The target, transcription factor Adf-1-like from Liolophura japonica: MPGQWSTEEIKQLICEVEERPTLWNVLVDEYRDRVKKSDSWKQVAEALNKEQCEVEKKFHTLRTQYAAEVKAEEKRKSGSEGVVKKSKWQYMEALSFVGAGMKKRQGSSSEVGPLYAC

The starting design, a 91-residue minibinder: STEDLRDELRRLMAELKSLLAALKDEDARRQLYDYSMDLEIIEVFFRSDGDLSPRILRKYIAFLRRTIAEVRAIAARLRRRRRRRRSRRRQ

Backbone model:
């Protein structure tokens, strides 16, 4: 099933990337180390039994969607109410580390779904 | 000042965006793709969070300046390769 990603595979991808800041944290010096970054992507690909370019492309899509979901939520709060549909995109909480360098601390702590599932 | 840092960051994001839009290079394709994705994320979060400290703003500025320098080096290399190939055709 080339190109298909199950929910479990996506959750595993997110966990593997989160453990490797060189893949997502533009503020650490290692982010620009192309050898370390490529090696880290290779490790992620091996953990998922997928090709390196495939995992890179998938995570890029997830990162872009996460940013779009954050923006959409902020706009919805002025028009809609309630604290509802935050989980309309199931990976929102797992990807919260992507925004960590932007100061945002997600989840108000305890109620957030556990990232510990990895 | 913080507003000066925010203005500089905004200028660098626009500059990088323009450079990436004008450039295709097969040898650096993955690198240019990564830079394009970095820029998209920085733009979104910069617009969404106006509360970035000067320390964080300076880190983004430094990151974008280094990225712009690397993209310009790629573009210069590509221009030299194109000139050499044109000179070697005939005439």
């Amino acid at each position: 099933m080339p190109g298909q990603w199950s929910t479990e595979e996506i959750k595993q991808l997110i966990c593997e990337v989160e453990e490797r800041p060189t893949l997502w944290n533009v503020l650490v010096d290692e982010y620009r180390d192309r050898v370390k970054k490529s090696d880290s992507w290779k490790q992620v690909a091996e953990a998922l039994n997928k090709e390196q370019c495939e995992v890179e492309k998938k995570f890029h899509t997830l990162r872009t969607q996460y940013a779009a979901e954050v923006k959409a939520e902020e706009k919805r709060k002025s028009g809609s109410e309630g604290v509802v549909k935050k989980s309309k995109w199931q990976y929102m909480e797992a990807l919260s580390f992507v925004g960590a360098g932007m100061k945002k601390r997600q989840g108000s702590s305890s109620e957030v779904g556990p990232l510990y599932a990895c | 000042s913080t507003e000066d840092l925010r203005d500089e960051l905004r200028r660098l994001m626009a500059e990088l965006k323009s450079l990436l839009a004008a450039l295709k290079d097969e040898d650096a394709r993955r690198q240019l793709y990564d830079y394009s994705m970095d820029l998209e994320i920085i733009e979104v979060f910069f617009r969404s969070d106006g509360d970035l400290s000067p320390r964080i703003l300076r880190k983004y500025i430094a990151f974008l300046r280094r990225t712009i320098a690397e993209v310009r080096a790629i573009a210069a290399r590509l221009r030299r390769r194109r000139r050499r190939r044109r000179s070697r055709r005939r005439q």

The site combined a helical stretch of the target, from E56 to K71, with two neighboring regions, one around V26, Y31 and R32 and the other around M102. It mixed basic side chains with nonpolar surface. The binder's second helix lay along target H60, R63 and A67, while its third helix covered target V26, L27 and R32. All structures and outcomes here were computed rather than measured, with each effect resting on a prediction of how well the two proteins fit together.

The first variant, R47F/A62K, changed two peripheral binder residues. R47 in helix 2 only grazed target K71, and A62 in helix 3 had no lasting partner. The variant was predicted to bind more tightly, and both mutations were carried forward. F47 made no stable contact, and K62 just reached target D29. Elsewhere, binder R66 gained a salt bridge to that aspartate, binder Y35 hydrogen-bonded to target R32, and binder D38 settled against target V26. Added positive charge near target D29 may have helped, but neither mutation was tested alone.

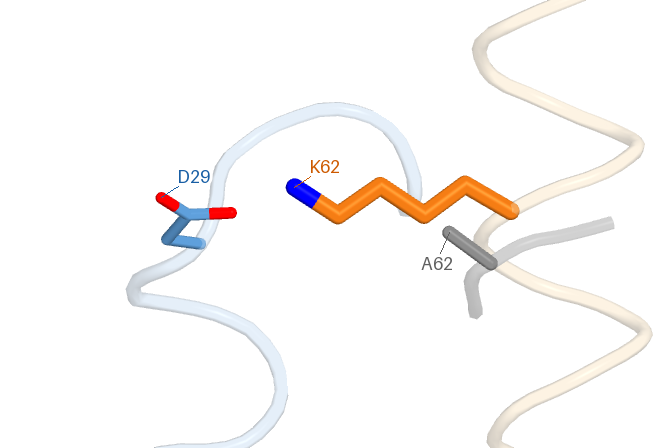
A62K beside target D29, with the old side chain in gray, the new one in orange and the target in blue. In every panel, a dashed line is a polar contact in that particular model; the text follows the consensus of the predictions, so the two can differ.

M37D/V44E put acids at two helix 2 positions, where M37 had rested on target R63 and V44 on target V70 and K71. Predicted binding was about the same, and the pair was not kept. D37 lay against target H60 and R63 and hydrogen-bonded to the histidine, while E44 met target A67 and K71. Binder Y33 lost a hydrogen bond to target T64. Acids suit basic surroundings, and that benefit may have offset the loss of nonpolar surface.

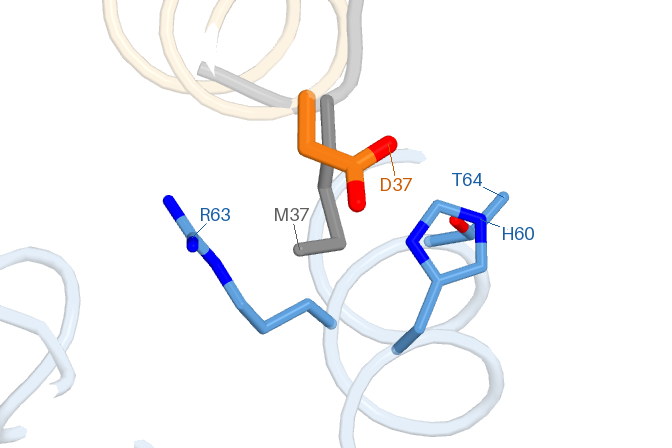
M37D with target H60, R63 and T64.

F45I exchanged a helix 2 ring, which lay against target G99 and M102, for a smaller branched side chain. The change left predicted binding essentially unaltered and was set aside. I45 retained both partners and added target K103. Binder E40 gained contact with target K71, while binder I42 lost target M102. In this pose, another hydrophobic residue apparently served as well as phenylalanine.

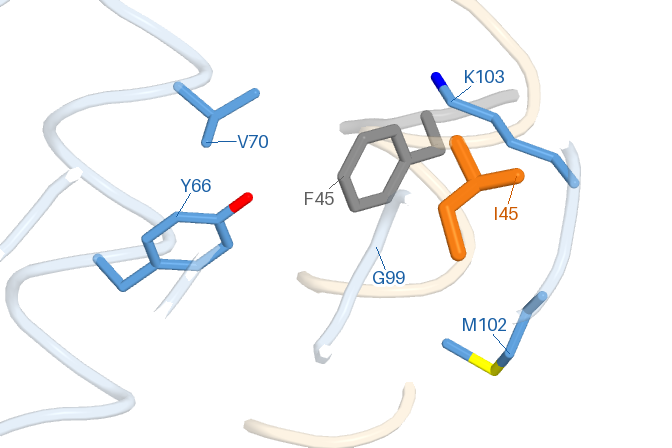
F45I among target Y66, V70, G99, M102 and K103.

L9A shortened a helix 1 residue that had no consistent contact with the target. The variant was predicted to bind about as tightly as the best design so far, and leucine stayed. A9 likewise found no partner, which probably explained the indifference, although binder Y35 picked up a contact with target Y31.

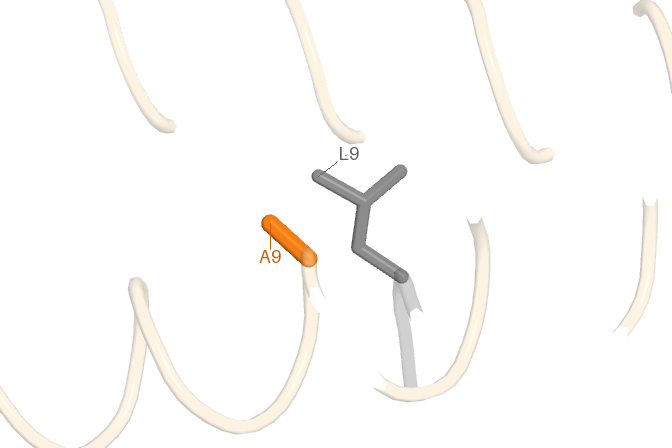
L9A, with no target residue near enough to be drawn.

In M37A/E40Q, helix 2 lost the methionine that leaned on target R63 and the charge of a glutamate that brushed target A67. No appreciable change in binding was predicted, and neither mutation was retained. A37 still touched target R63, and Q40 lightly met target T64. Binder D49 gained a salt bridge to target K103, but the links from binder Y33 to target T64 and from binder R66 to target D29 disappeared. Together with M37D/V44E, this suggested that methionine offered little special at position 37.

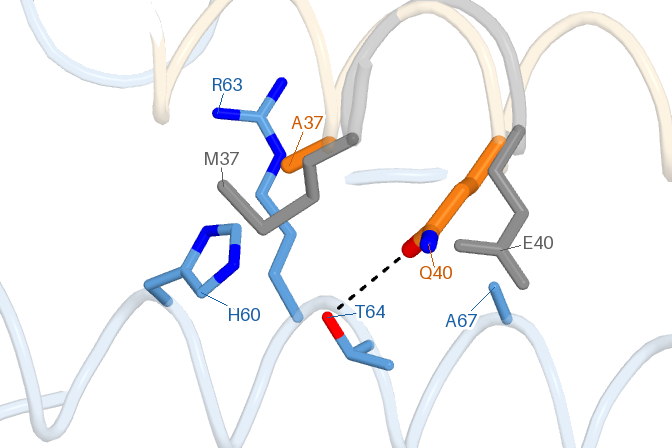
M37A/E40Q facing target H60, R63, T64 and A67.

V44W/F45E altered neighbors in helix 2, the valine against target V70 and K71 and the phenylalanine against target G99 and M102. This variant was predicted to bind more weakly and was dropped. The binder shifted, with W44 lying on target V70 and G99 and E45 scarcely reaching the ring's former partners. Binder I42 lost target M102, and the polar links from binder Y35 and R66 to target R32 and D29 broke. Since isoleucine had been tolerated at 45, placing a charge against nonpolar surface was a plausible cause, though the bulky tryptophan could also have contributed.

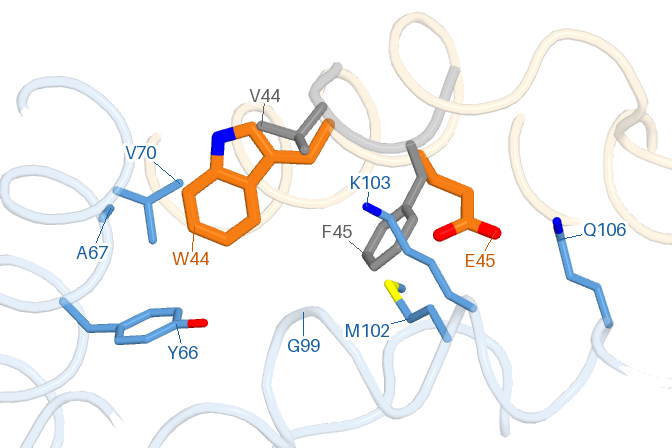
V44W/F45E near target Y66, A67, V70, G99 and M102, with the old binder laid onto the new pose.

M37Y placed an aromatic ring where the binder's methionine had contacted target R63. Tighter binding was predicted, and the mutation joined the best design so far. Y37 lay against target H60, binder I56 gained contact with target M102, and binder Y33 gave up its hydrogen bond to target T64. A broad, rigid ring probably covered this histidine and arginine surface better than methionine, an advantage that the small aspartate and alanine could not have offered.

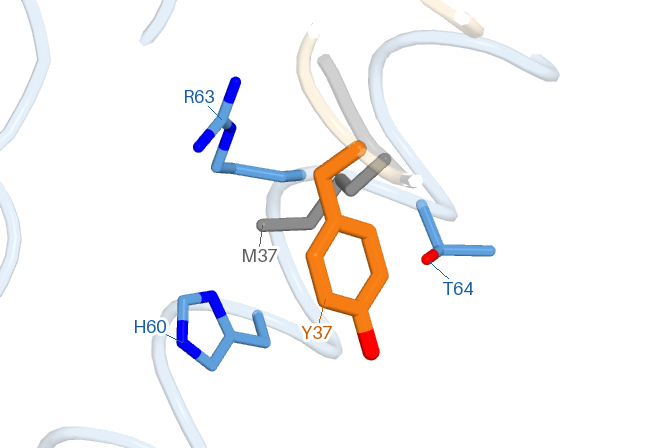
M37Y beside target H60, R63 and T64.

K59Y/T67E changed helix 3, where K59 had touched target L27 and A117 and T67 had hydrogen-bonded to target R32. The pair was predicted to bind more tightly and was carried forward. E67 lay along target R32 and formed a salt bridge with it, whereas Y59 only skimmed target V26, L27 and G101. The pose also shifted, bringing binder R30 against target C53 and into a salt bridge with target E56, which binder Y33 now touched too. Binder Y35 lost its hydrogen bond to target R32, and binder D34 and Y37 left target H60, the tyrosine now resting on target R63. Charge pairing at position 67 was an attractive explanation, but its effect could not be separated from that of Y59 or the rearrangement.

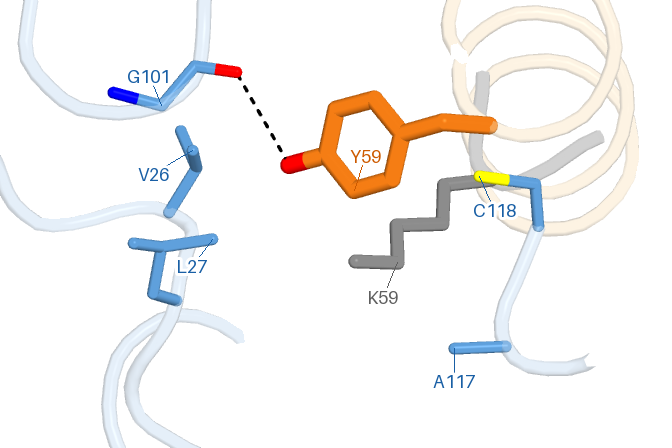
K59Y with target V26, L27, G101, A117 and C118.

V44E/R66G replaced the valine on target V70 and K71, along with a helix 3 arginine that lay against the similarly charged target R32. Binding was predicted to be weaker, and the variant was discarded. E44 formed a salt bridge with target K71 but lost target V70, and binder E40 and I41 withdrew from target A67. G66 hardly touched target R32, although binder F63 gained a backbone hydrogen bond with it. Lost nonpolar packing, or glycine's tendency to loosen a helix, may have outweighed the more favorable charges.

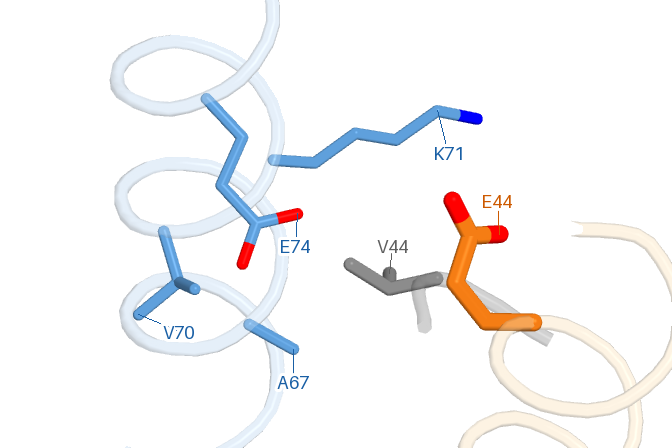
V44E with target A67, V70, K71 and E74.

Y37L substituted an aliphatic side chain for the ring resting on target R63. The variant was predicted to bind far more weakly, so tyrosine stayed. No reliable arrangement of the complex emerged, leaving no contacts to interpret. Given the earlier gain from tyrosine, hydrophobicity alone seemed insufficient here, and the flat ring or its hydroxyl probably mattered.

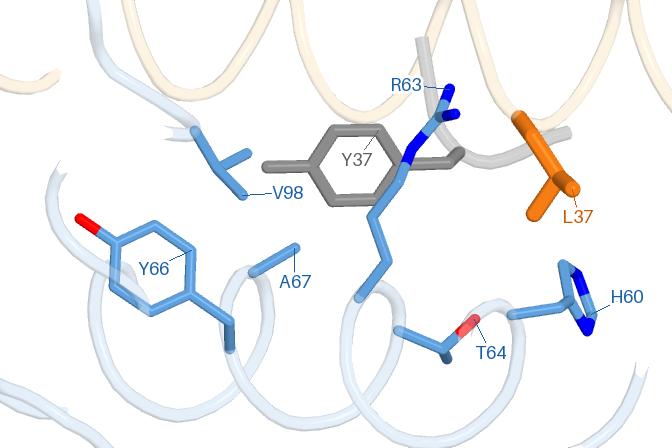
Y37L near target H60, R63, T64, Y66, A67 and V98.

V44E was then made alone, again removing the valine that contacted target V70 and K71. Much weaker binding was predicted, and valine was retained. E44 made only glancing contact with target K71, binder I41 and F45 lost target V70, and binder E40 lost target A67. The valine appeared to support a nonpolar cluster around target V70. That dependence seemed to vary with context, since glutamate had been tolerated alongside M37D in the earlier pose and had cost less alongside R66G.

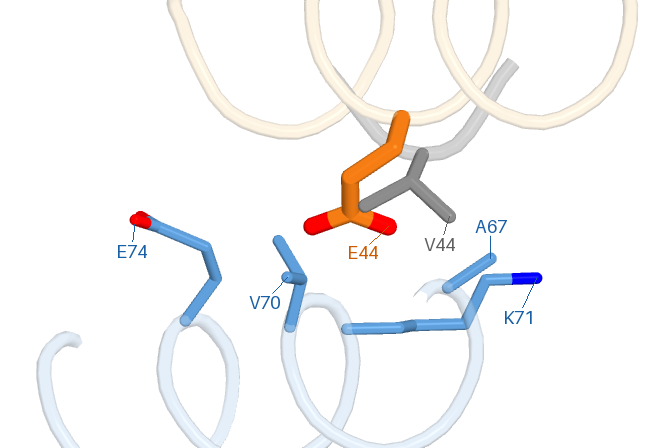
V44E facing target A67, V70, K71 and E74.

Y37L/F45A removed two rings from helix 2. Y37 lay on target R63, and F45 by now reached target V70, E74, M102, K103 and K104. The variant was predicted to bind far more weakly and was not kept. In a shifted pose, L37 met target H60, while A45 barely reached target M102 and K103. Binder R30 and Y33 lost their hold on target E56. Alanine presumably left much of the phenylalanine's space empty, but Y37L had caused a large loss by itself, so the cost of F45A remained uncertain.

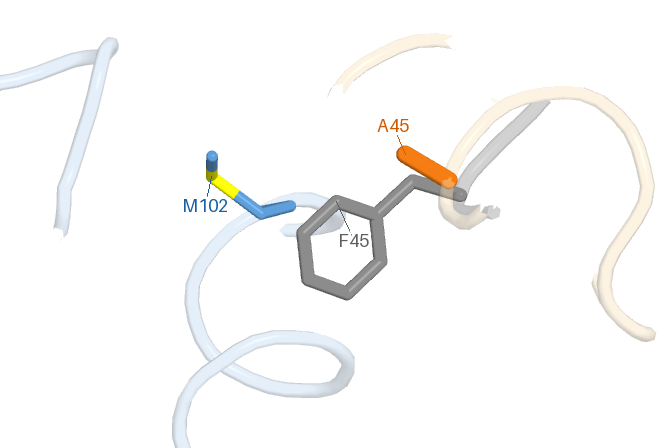
F45A beside target M102, with the old binder laid onto the new pose.

I41F/V44E changed successive turns of helix 2, where I41 sat among target A67, V70 and M102 and V44 against target V70 and K71. Predicted binding was far weaker, and the pair was rejected. The binder could not be placed with confidence. A ring may have crowded the isoleucine's niche, but V44E alone was enough for a large loss.

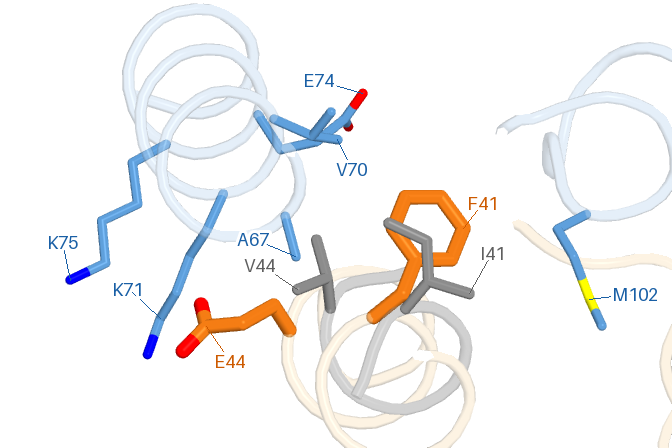
I41F/V44E near target A67, V70, K71 and M102, with the variant laid onto the earlier design's pose.

In I42M/E67R, the residues replaced were a helix 2 isoleucine touching target M102 and the helix 3 glutamate paired with target R32. This variant was predicted to bind much more weakly and went no further. M42 kept its contact with target M102, but R67 lost target R32 and only brushed target Y31. The binder moved, its D38 gaining a salt bridge to target R63 and its R30 losing one to target E56. Reversing the charge beside an arginine was the likelier cause, although it was not isolated.

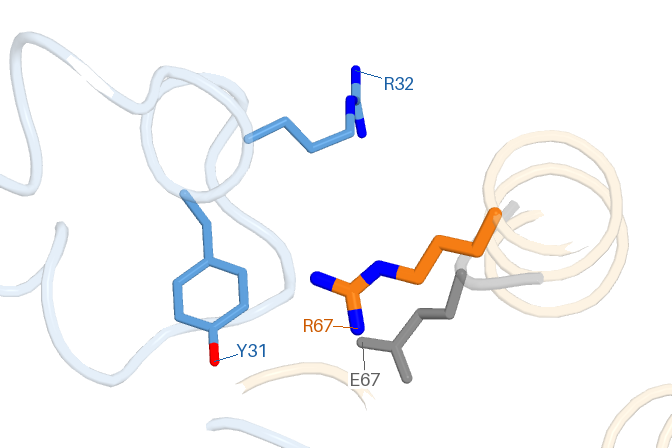
E67R with target Y31 and R32.

D34E/R55M lengthened a helix 2 aspartate that touched target Y31 and formed salt bridges with target K37 and R63, and it replaced a helix 3 arginine that grazed target P114. The prediction was for far weaker binding, and both original residues stayed. E34 held no lasting contact, M55 just reached target R105, and the pose shifted, separating binder Y33 from target E56 and K57. Because the charge at 34 was conserved, the acid's reach may have been critical, though a contribution from R55M could not be excluded.

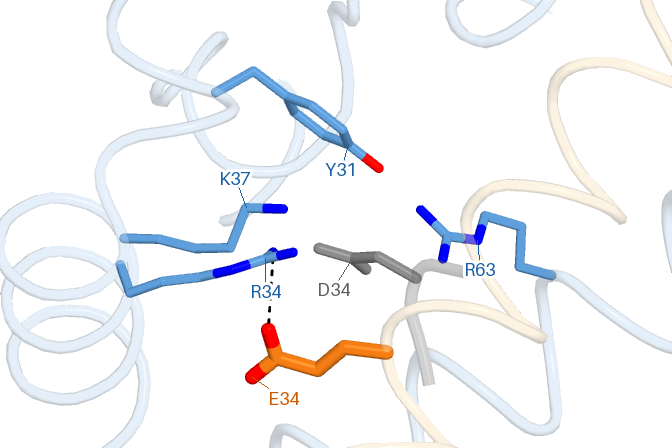
D34E among target Y31, R34, K37 and R63.

R55F/E67W introduced aromatic residues into helix 3, in place of the arginine near target P114 and the glutamate bridged to target R32. The variant was predicted to bind far more weakly and was set aside. It gave no dependable pose. Tryptophan could not have preserved the salt bridge, which fitted a preference for an acid at 67, but the second mutation left the cause open.

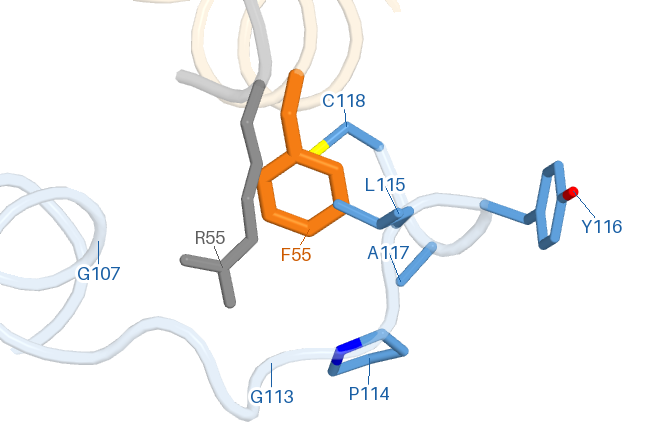
R55F near target P114, L115, Y116 and A117, with the variant laid onto the earlier design's pose.

D49Y/Y60E changed a loop aspartate in slight contact with target K104 and a helix 3 tyrosine that both rested on target M102 and hydrogen-bonded to its backbone. Binding was predicted to be far weaker, and the mutations were not adopted. No trustworthy pose was available to explain the result. Replacing a ring beside methionine with a short, charged side chain seemed the more probable cause, though D49Y was never tested separately.

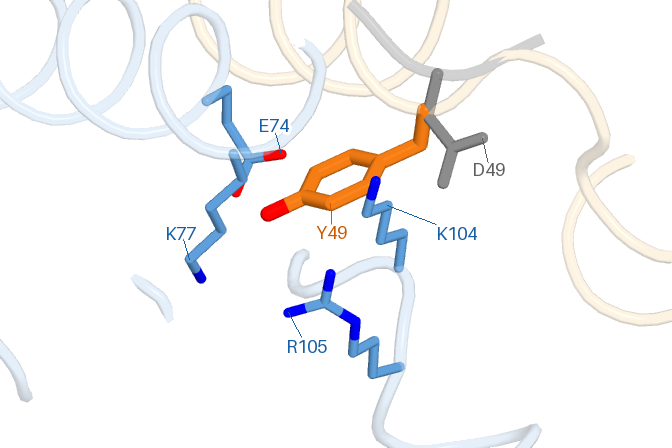
D49Y near target E74, K77, K104 and R105, with the variant laid onto the earlier design's pose.

The best design overall carried M37Y/R47F/K59Y/A62K/T67E. Its interface was modelled with confidence, and it was predicted to bind far more tightly than the starting design.

Its sequence: STEDLRDELRRLMAELKSLLAALKDEDARRQLYDYSYDLEIIEVFFFSDGDLSPRILRYYIKFLRREIAEVRAIAARLRRRRRRRRSRRRQ

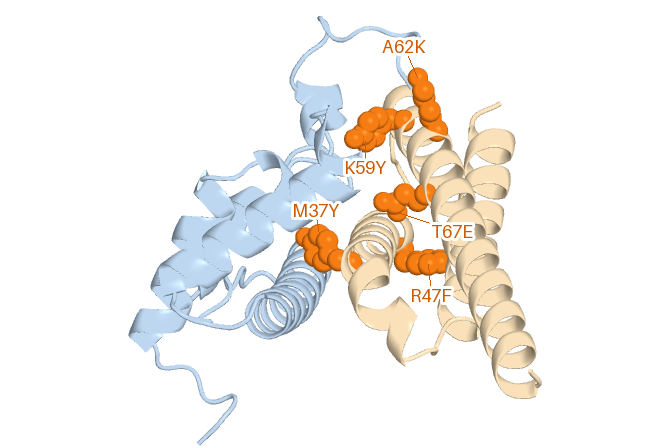
The whole final complex, with the target in pale blue, the binder in pale orange and the side chains that differ from the start as orange spheres.

The predictions favored a binder with a nonpolar center over target A67, V70 and M102, supplied by I41, I42, V44 and F45 in helix 2 and by Y60 and F63 in helix 3. Single mutations gave the clearest support to a compact nonpolar valine at 44 and to tyrosine at 37, beside target H60 and R63. Position 45 suited a substantial hydrophobic residue. Around this center lay complementary charges, with binder D34 against target K37 and R63, binder E67 and E70 against target R32, and binder R30 against target E56.

In the final pose, the predictions disfavored leucine at 37 and glutamate at 44, despite the nearby target lysine. Paired mutations argued less directly against an acid at 45 or 60, a longer acid at 34, and a basic or bulky residue at 67. Although the site was rich in positive charge, acids appeared to suit it where they could reach a partner without disturbing the nonpolar packing.